Designing a nanobody against the phage tail tube protein GTA-gp10

The target is the phage tail tube protein GTA-gp10 from Pseudomonadota, or possibly one domain of it. Its binding site is mostly helical, with adjoining loops, and mixes hydrophobic and charged side chains.

Target sequence: MMPEIVTDHAGRKLQLRRLGVVEQMRLFKALGPELSANEAYMRGAMIGAAVAMIDGVPVPFPTNEATLEAVLERIGLGAMPAILAALQPPDDASLAAQAGN

Starting nanobody (VHH): QVQLQESGGGLVQAGGSLRLSCAASGSISGFSIMGWYRQAPGKLRELVAAIFITGSLYYADSVKGRFTISRDNAKNTVYLQMNSLKAEDTAVYYCNAKRWRNILARDYWGQGTQVTVSS

Predicted complex (target, then binder):
Amino acid sequence: MMPEIVTDHAGRKLQLRRLGVVEQMRLFKALGPELSANEAYMRGAMIGAAVAMIDGVPVPFPTNEATLEAVLERIGLGAMPAILAALQPPDDASLAAQAGN
Amino acid sequence: QVQLQESGGGLVQAGGSLRLSCAASGSISGFSIMGWYRQAPGKLRELVAAIFITGSLYYADSVKGRFTISRDNAKNTVYLQMNSLKAEDTAVYYCNAKRWRNILARDYWGQGTQVTVSS
């Protein structure tokens, strides 16, 4: 899969990585079952894990709660719209969600 | 579309045991998380136990040591063994299967099965 690059509102280039089954398993192991069962926390973890580089500087894959939170701090709230748009299908079409099986 | 069907609920005396089953209409091997929630009257639905695609297990503190979750991929079925039941375990129990796609979780729910524990 070719890497996807998104630009945030401040002009930073964020390179995204694929979040397949292996990445999900790594996150489940990194966070443990209690945090992984928290859907809101796990959504943040997926966002944090999806960013591979910021302006060419590598972002490590999260290995625990603390490293995930550090990654999210580097990403910042200002980058979230660009990341979310790249990781989700078009807004209204995704609610019809038959493709989401 | 996977459909989930619970069975095994009923009335049981305190200290007794029940085994809940959740049969899926298709393969369960691809779900990120499968588990059991419960909802007592007037309370929010709560996660009771879950089994992750990694094999890791989650149990709510209120059921640790008394409940055991397991799965049988060949039968596409998830089980909840409930031992040493207490009155506070009385609730409707729901099977849930969750699949993460990027940052979205897709949930599949059963219809629920009533568990009533008499004192």

Every structure and outcome here is computed, so each verdict reflects a prediction and no laboratory measurement. Numbering runs sequentially along each chain, without an antibody scheme.

At the start, the nanobody's CDR1 and CDR2 loops lie around target Phe28 and Pro33, while CDR3 covers target Glu39, Met42, Arg43 and Met46 and reaches Leu87. Each design adds nanobody mutations to the parent, the best design so far, and is compared with it.

Problem 1. What do L57I in CDR2 and R101L and N102D in CDR3 do to the starting design?

Solution. Predicted binding is weaker. In the parent, Leu57 grazes target Pro33, Arg101 has no steady partner, and Asn102 rests on target Leu87. The variant cannot be placed confidently. A negative charge beside that leucine may be costly, but the mutations are not separated.

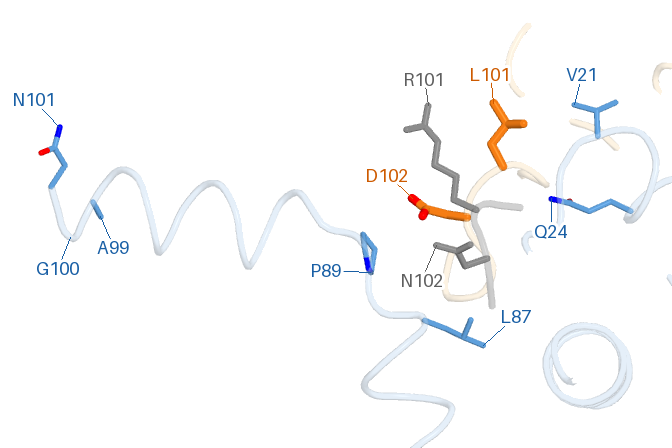
N102D and R101L near target Val21, Gln24, Leu87 and Pro89, with old side chains gray, new ones orange and target residues blue. Only one of the repeated predictions is pictured each time, with dashes for its possible hydrogen bonds; the discussion ignores those that don't recur across predictions.

Problem 2. How does a design with K98Y, I103L and Y108K, all in CDR3, fare?

Solution. It is predicted to impair binding. Lys98 forms a salt bridge with target Glu39, which tyrosine cannot do. Ile103 nestles among target Arg43, Met46, Ile47, Leu87 and Gln88, while Tyr108 only brushes target Asn101. With no reliable pose, lost charge pairing and altered packing both remain possible causes.

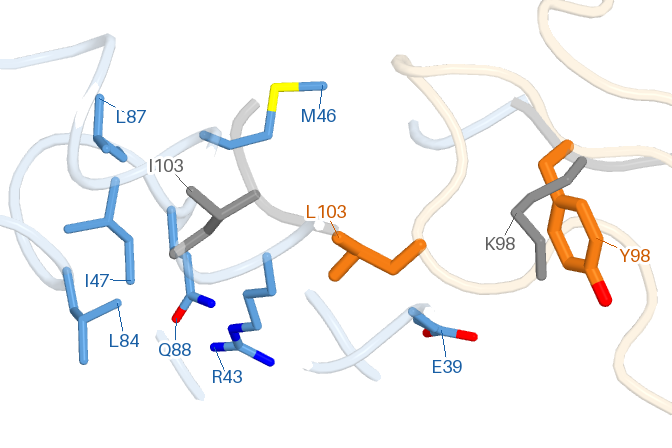
I103L and K98Y laid onto the parent's pose, near target Glu39, Met46, Ile47 and Leu87.

Problem 3. What follows from Y58I alone, in CDR2?

Solution. Predicted binding weakens, and the pose becomes uncertain. Tyr58 lies against target Pro33 and Glu34. Aromatic rings stack well on proline, and a shorter, branched isoleucine probably cannot cover the same surface.

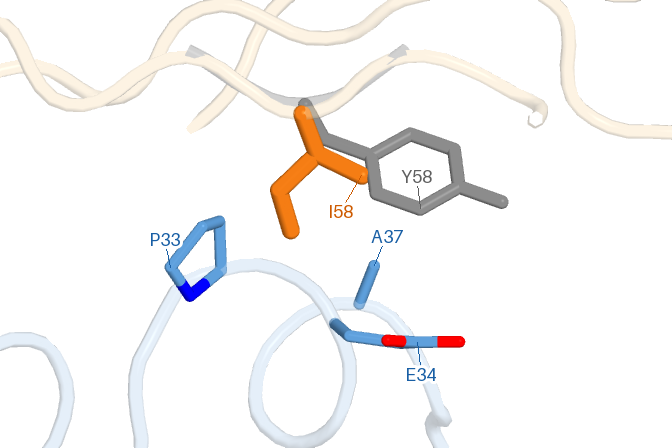
Y58I laid onto the parent's pose, beside target Pro33, Glu34 and Ala37.

Problem 4. What is the effect of S32M in CDR1 with I103F in CDR3?

Solution. The pair is predicted to impair binding. Ser32 hydrogen-bonds to target Gln24 and touches Phe28, and methionine has no hydroxyl to offer. Phenylalanine may also crowd the space Ile103 fills beside target Met46 and Ile47. No dependable pose emerges to distinguish these explanations.

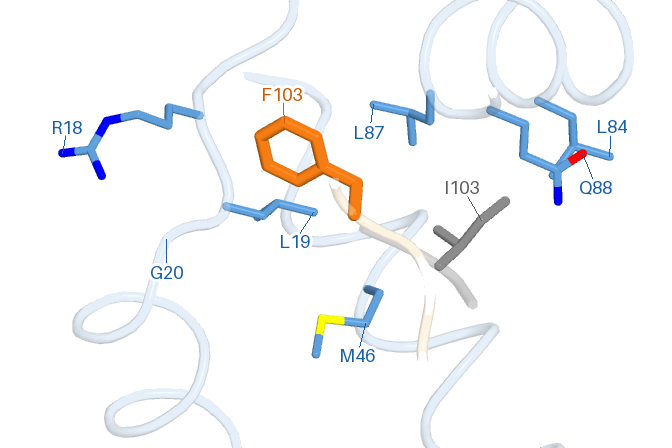
I103F laid onto the parent's pose, near target Met46, Leu84, Leu87 and Gln88.

Problem 5. What does L104W, in CDR3, do?

Solution. Predicted binding is much stronger. Leu104 hardly reaches target Gln88, whereas Trp104 packs against Gln88 and Pro89 and hydrogen-bonds to the backbone of target Leu87. The indole ring offers both a broad face and an NH donor, which apparently outweigh Ile103 losing its contact with target Gln88. This design becomes the parent.

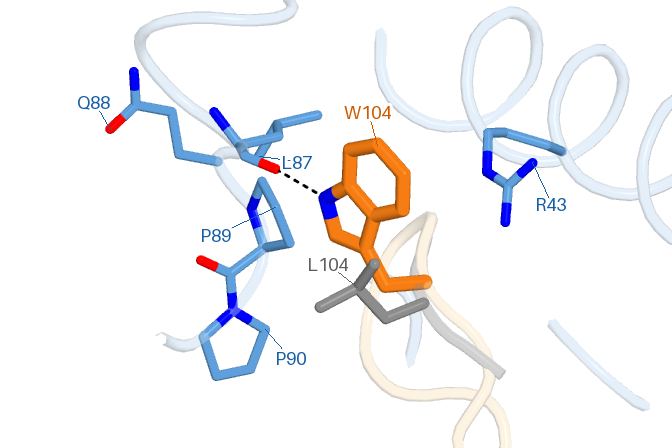
L104W beside target Arg43, Leu87, Gln88 and Pro89.

Problem 6. How do N102Q and D107H, both in CDR3, change the prediction?

Solution. They are predicted to improve binding. Asn102 only skims target Leu19, Met46 and Leu87 in this parent. The longer Gln102 hydrogen-bonds to the backbone of target Arg17 and Leu19 and packs against Arg18, Leu19 and Leu87. His107 replaces an aspartate's likely repulsion of target Glu39 with a hydrogen bond.

Elsewhere, Lys98 loses its salt bridge, framework Lys64 gains one with target Glu34, and Ile33 and Tyr58 pick up target Phe28 and Ala37, respectively. Either mutation could supply the gain, and both are carried forward.

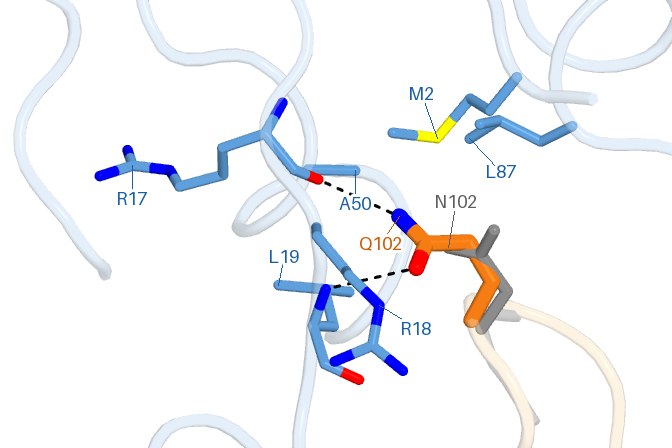
N102Q beside target Arg17, Arg18, Leu19 and Leu87.

Problem 7. What happens with L57I and Y58F in CDR2?

Solution. Predicted binding is about the same. Either residue at 57 just grazes target Pro33. Phe58 keeps tyrosine's packing on target Glu34 and Ala37, though not Pro33, and the Lys98 salt bridge returns. Taken with Y58I, this suggests that the ring matters more than its hydroxyl. The parent stays.

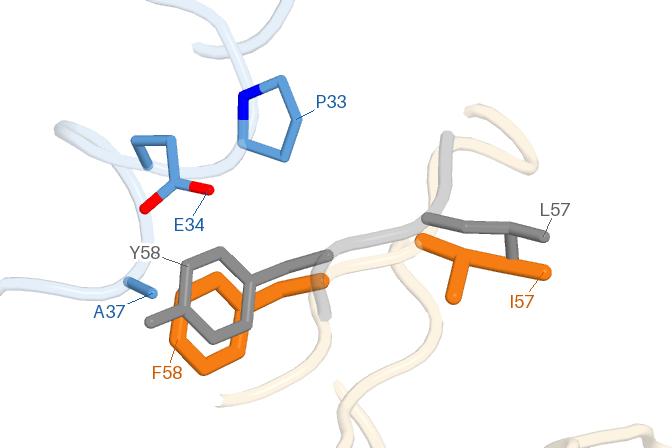
Y58F and L57I near target Pro33, Glu34 and Ala37.

Problem 8. What is the effect of G30S in CDR1?

Solution. Predicted binding is essentially unchanged. Neither glycine nor serine makes a lasting target contact here, so the added hydroxyl seems to have nothing to engage. The mutation is not kept.

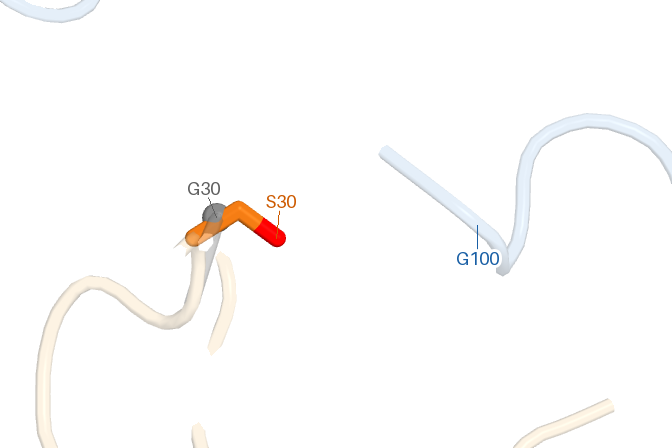
G30S near target Gly100.

Problem 9. How does the CDR3 combination Q102I, I103Y and H107G fare?

Solution. Predicted binding is much weaker, with no trustworthy pose. Isoleucine cannot make Gln102's side-chain hydrogen bonds to the target loop, and glycine cannot make His107's to target Glu39. Tyrosine also puts a larger, more polar group where Ile103 meets target Met46, Ile47 and Leu87. Any of these could contribute.

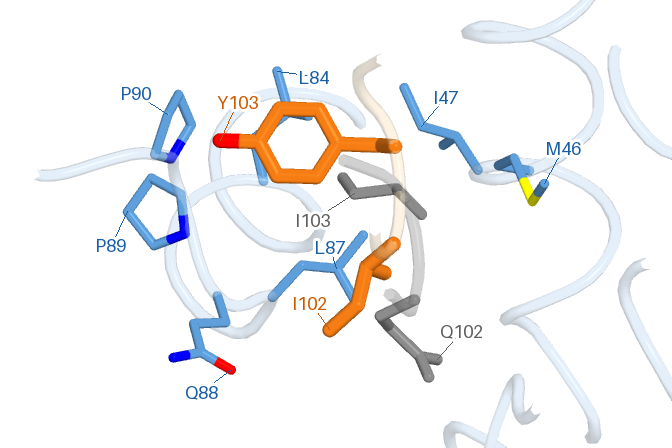
I103Y and Q102I near target Met46, Ile47, Leu87 and Pro89.

Problem 10. What do I103H and R106V, both in CDR3, do?

Solution. They are predicted to impair binding severely. In the parent, Ile103 fills its hydrophobic patch and hydrogen-bonds through the backbone with target Arg43, while Arg106 rests on target Ser94. The variant's placement is unresolved. A polar histidine plausibly suits the patch poorly, although valine may share the blame.

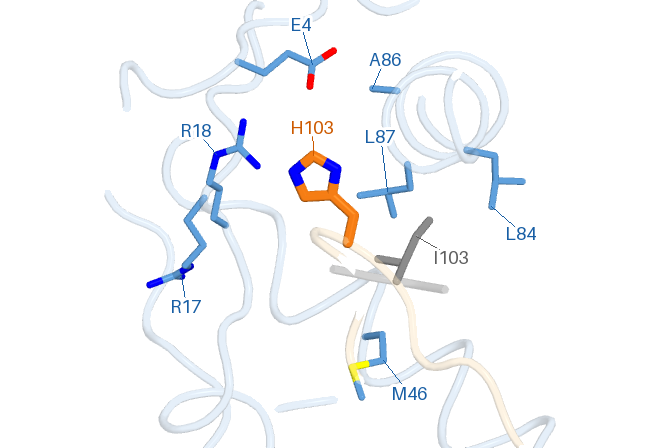
I103H near target Arg17, Arg18, Met46 and Leu87.

Problem 11. What results from F52G in CDR2 with W104F in CDR3?

Solution. Predicted binding is far weaker, and no pose is convincing. Phe52 covers target Phe28, Pro33, Ser36 and Ala37, and glycine removes that side chain entirely. Trp104 lies against target Arg43 and Pro89, and phenylalanine lacks the NH for its bond to the backbone of target Leu87. Both losses probably matter.

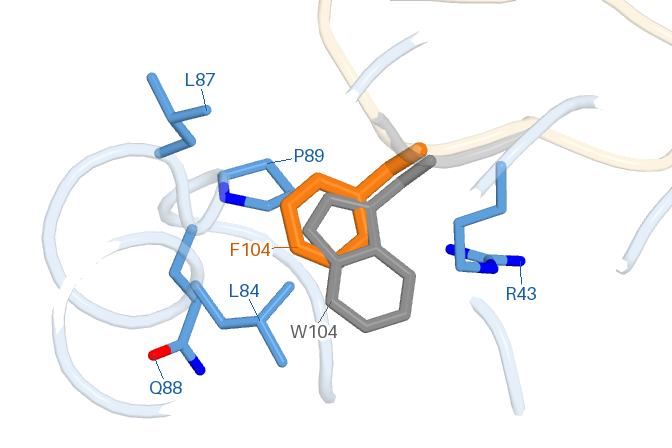
W104F near target Arg43, Leu87, Gln88 and Pro89.

Problem 12. What is the effect of I33E in CDR1 with R101L and R106Y in CDR3?

Solution. Predicted binding is stronger. Arg101 scarcely meets target Pro90, whereas Leu101 packs against target Leu95 and Gln98. Tyr106 trades arginine's contact with target Ser94 for Pro90 and Leu95. Together they appear to give the target's C-terminal stretch a hydrophobic partner. Glu33 gives up isoleucine's contact with target Phe28 and only brushes Ser36, so it may be a passenger.

Lys98 and Ala105 also regain target Glu39, while Thr54 leaves target Phe28 and Ile103 loses its backbone hydrogen bond. All three mutations enter the parent. R101L also appeared in design 1, so a losing combination need not condemn each member.

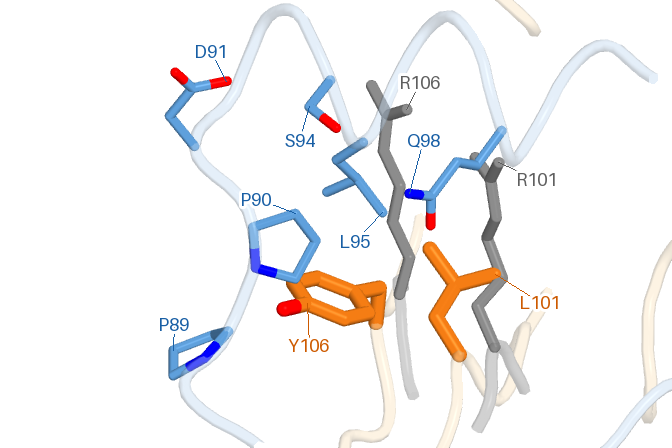
R106Y and R101L near target Pro90, Ser94, Leu95 and Gln98.

Problem 13. What do G30S and M34L in CDR1 do to this parent?

Solution. They leave predicted binding about level. Neither position steadily touches the target before or after mutation. Trp104 loses its contact with target Gln88 at no evident cost, and the parent is retained.

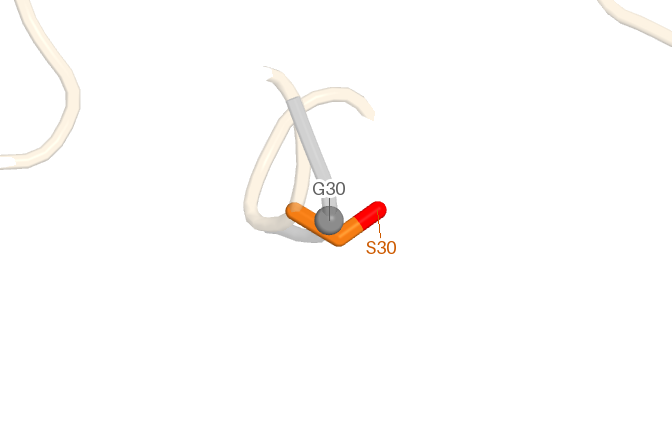
G30S, with no target residue close enough to draw.

Problem 14. How does F31M with M34L, also in CDR1, compare?

Solution. Predicted binding hardly differs. Old and new side chains alike lack stable target contacts, which probably explains the tolerance. Ile53 gains a contact with target Met25, but neither mutation is carried forward.

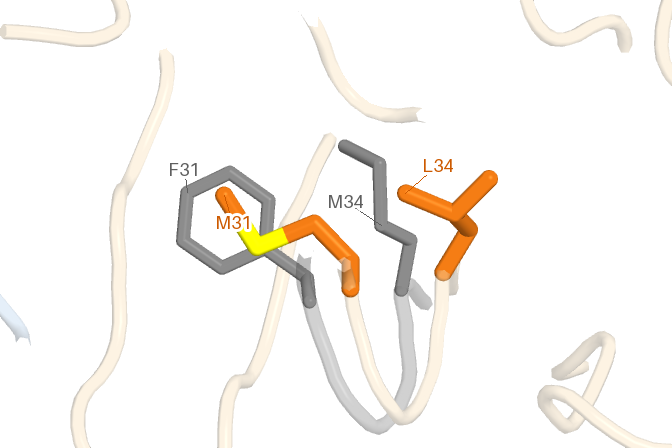
F31M and M34L, with no target residue close enough to draw.

Problem 15. What follows from F52T in CDR2 and W100Y in CDR3?

Solution. The pair is predicted to impair binding greatly. Threonine is much smaller than the Phe52 ring that spans target Phe28 to Ala37. Trp100 lies across target Glu39, Met42, Arg43 and Met46, with a backbone hydrogen bond to Gln24, and tyrosine offers less surface. Reduced packing is a likely cause, though the pose is too uncertain to show it.

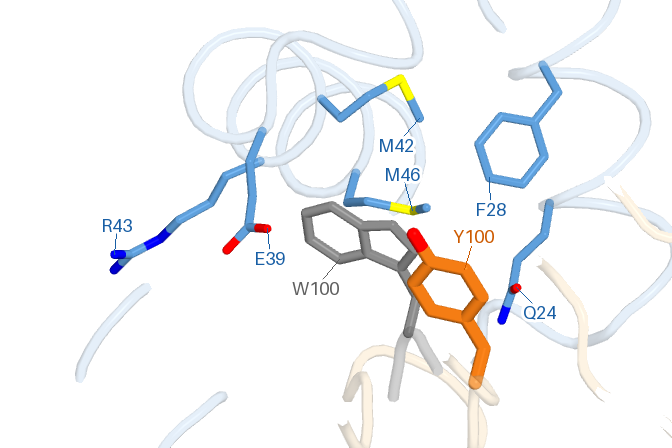
W100Y laid onto the parent's pose, near target Gln24, Glu39, Met42, Arg43 and Met46.

Problem 16. What happens with F52I in CDR2 and I103L in CDR3?

Solution. Predicted binding is weaker. Ile52 keeps target Phe28, Pro33 and Ser36 but loses Ala37. Leu103 keeps target Met46, Ile47 and Leu87 and adds a backbone hydrogen bond with Arg43. Thr54 and Trp100 gain target Phe28, and Ser56 gains Pro33, but Gln102 loses its bond to target Arg17 and Trp104 leaves Gln88. The missing ring may be responsible, although neither mutation is isolated.

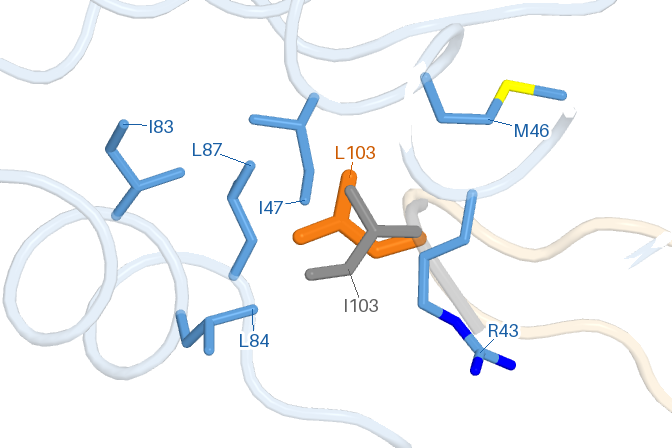
I103L among target Arg43, Met46, Ile47 and Leu87.

Problem 17. What is the effect of Y58R in CDR2 with Y106F in CDR3?

Solution. Predicted binding weakens sharply. Arg58 only skims target Pro33, Glu34 and Ala37, where tyrosine packs, and forms no salt bridge with the glutamate. Phe106 holds target Leu95 but loses Pro90. The Lys64 and Lys98 salt bridges and Ser32's hydrogen bond also disappear, and new packing around target Phe28 and Pro33 does not compensate. The result fits a preference for a ring at 58, though Y106F may contribute.

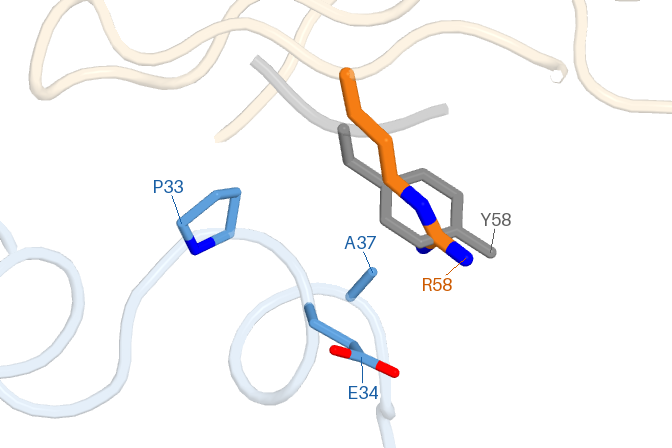
Y58R beside target Pro33, Glu34 and Ala37.

Problem 18. How does F52W in CDR2 with L101Q in CDR3 fare?

Solution. Predicted binding is much weaker. Trp52 touches the same target residues as phenylalanine, so its contacts reveal no penalty. Gln101 loses leucine's hold on target Leu95 and Gln98, and Lys64 loses its salt bridge. Lost packing at 101 is the more visible explanation, but strain from the larger ring cannot be excluded.

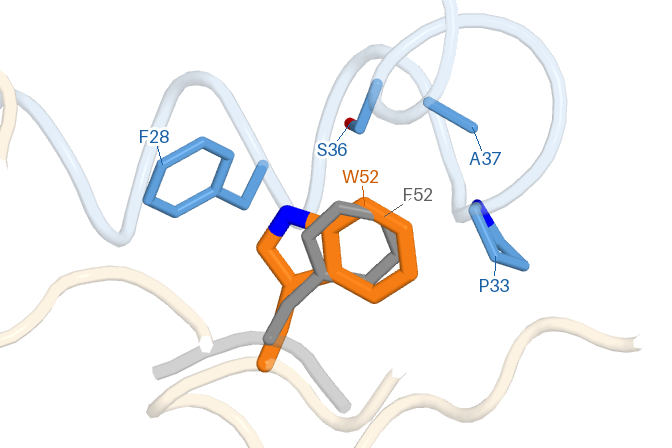
F52W beside target Phe28, Pro33, Ser36 and Ala37.

The best overall is design 12, carrying I33E, R101L, N102Q, L104W, R106Y and D107H. Its modelled interface is confident, and its predicted binding is far stronger than the starting nanobody's.

Final sequence: QVQLQESGGGLVQAGGSLRLSCAASGSISGFSEMGWYRQAPGKLRELVAAIFITGSLYYADSVKGRFTISRDNAKNTVYLQMNSLKAEDTAVYYCNAKRWLQIWAYHYWGQGTQVTVSS

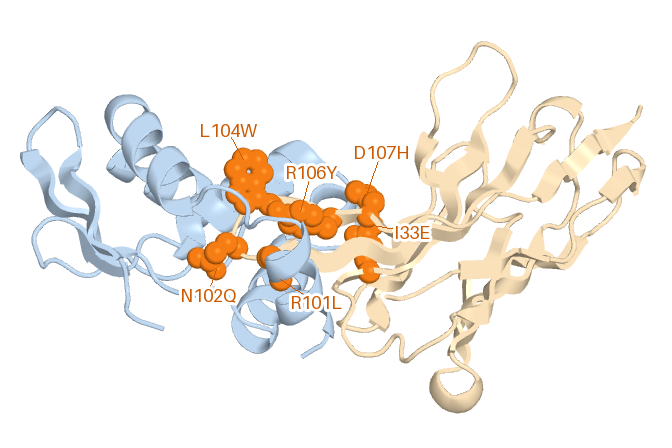
The final complex, with the target pale blue, the nanobody pale orange and side chains that differ from the start as orange spheres.

The predictions favor a nanobody whose CDR3 combines broad packing with hydrogen bonds to the target's backbone. The clearest case is Trp104, against target Leu87 to Pro89. Trp100 covers the helix around target Met42, and Ile103 fills the patch at target Met46, Ile47 and Leu87. With evidence only from combined mutations, the predictions also favor Gln102 reaching the target loop at Arg17 to Leu19, and Leu101 and Tyr106 around target Leu95.

In CDR2, they favor phenylalanine at 52 against target Phe28 and an aromatic ring at 58 near target Pro33 to Ala37. Polar support comes from Ser32 at target Gln24, Lys64 at target Glu34, and Lys98 and His107 at target Glu39. Nanobody positions 30, 31, 34 and 57 tolerate the mutations tried without evident benefit.

The changes to avoid are a nonaromatic residue at 58 and, probably, an acid facing target Glu39 or a polar residue at 101. Every design that replaces Phe52, Trp100 or Ile103 also has weaker predicted binding, although always with other mutations present, so keeping them is the cautious choice.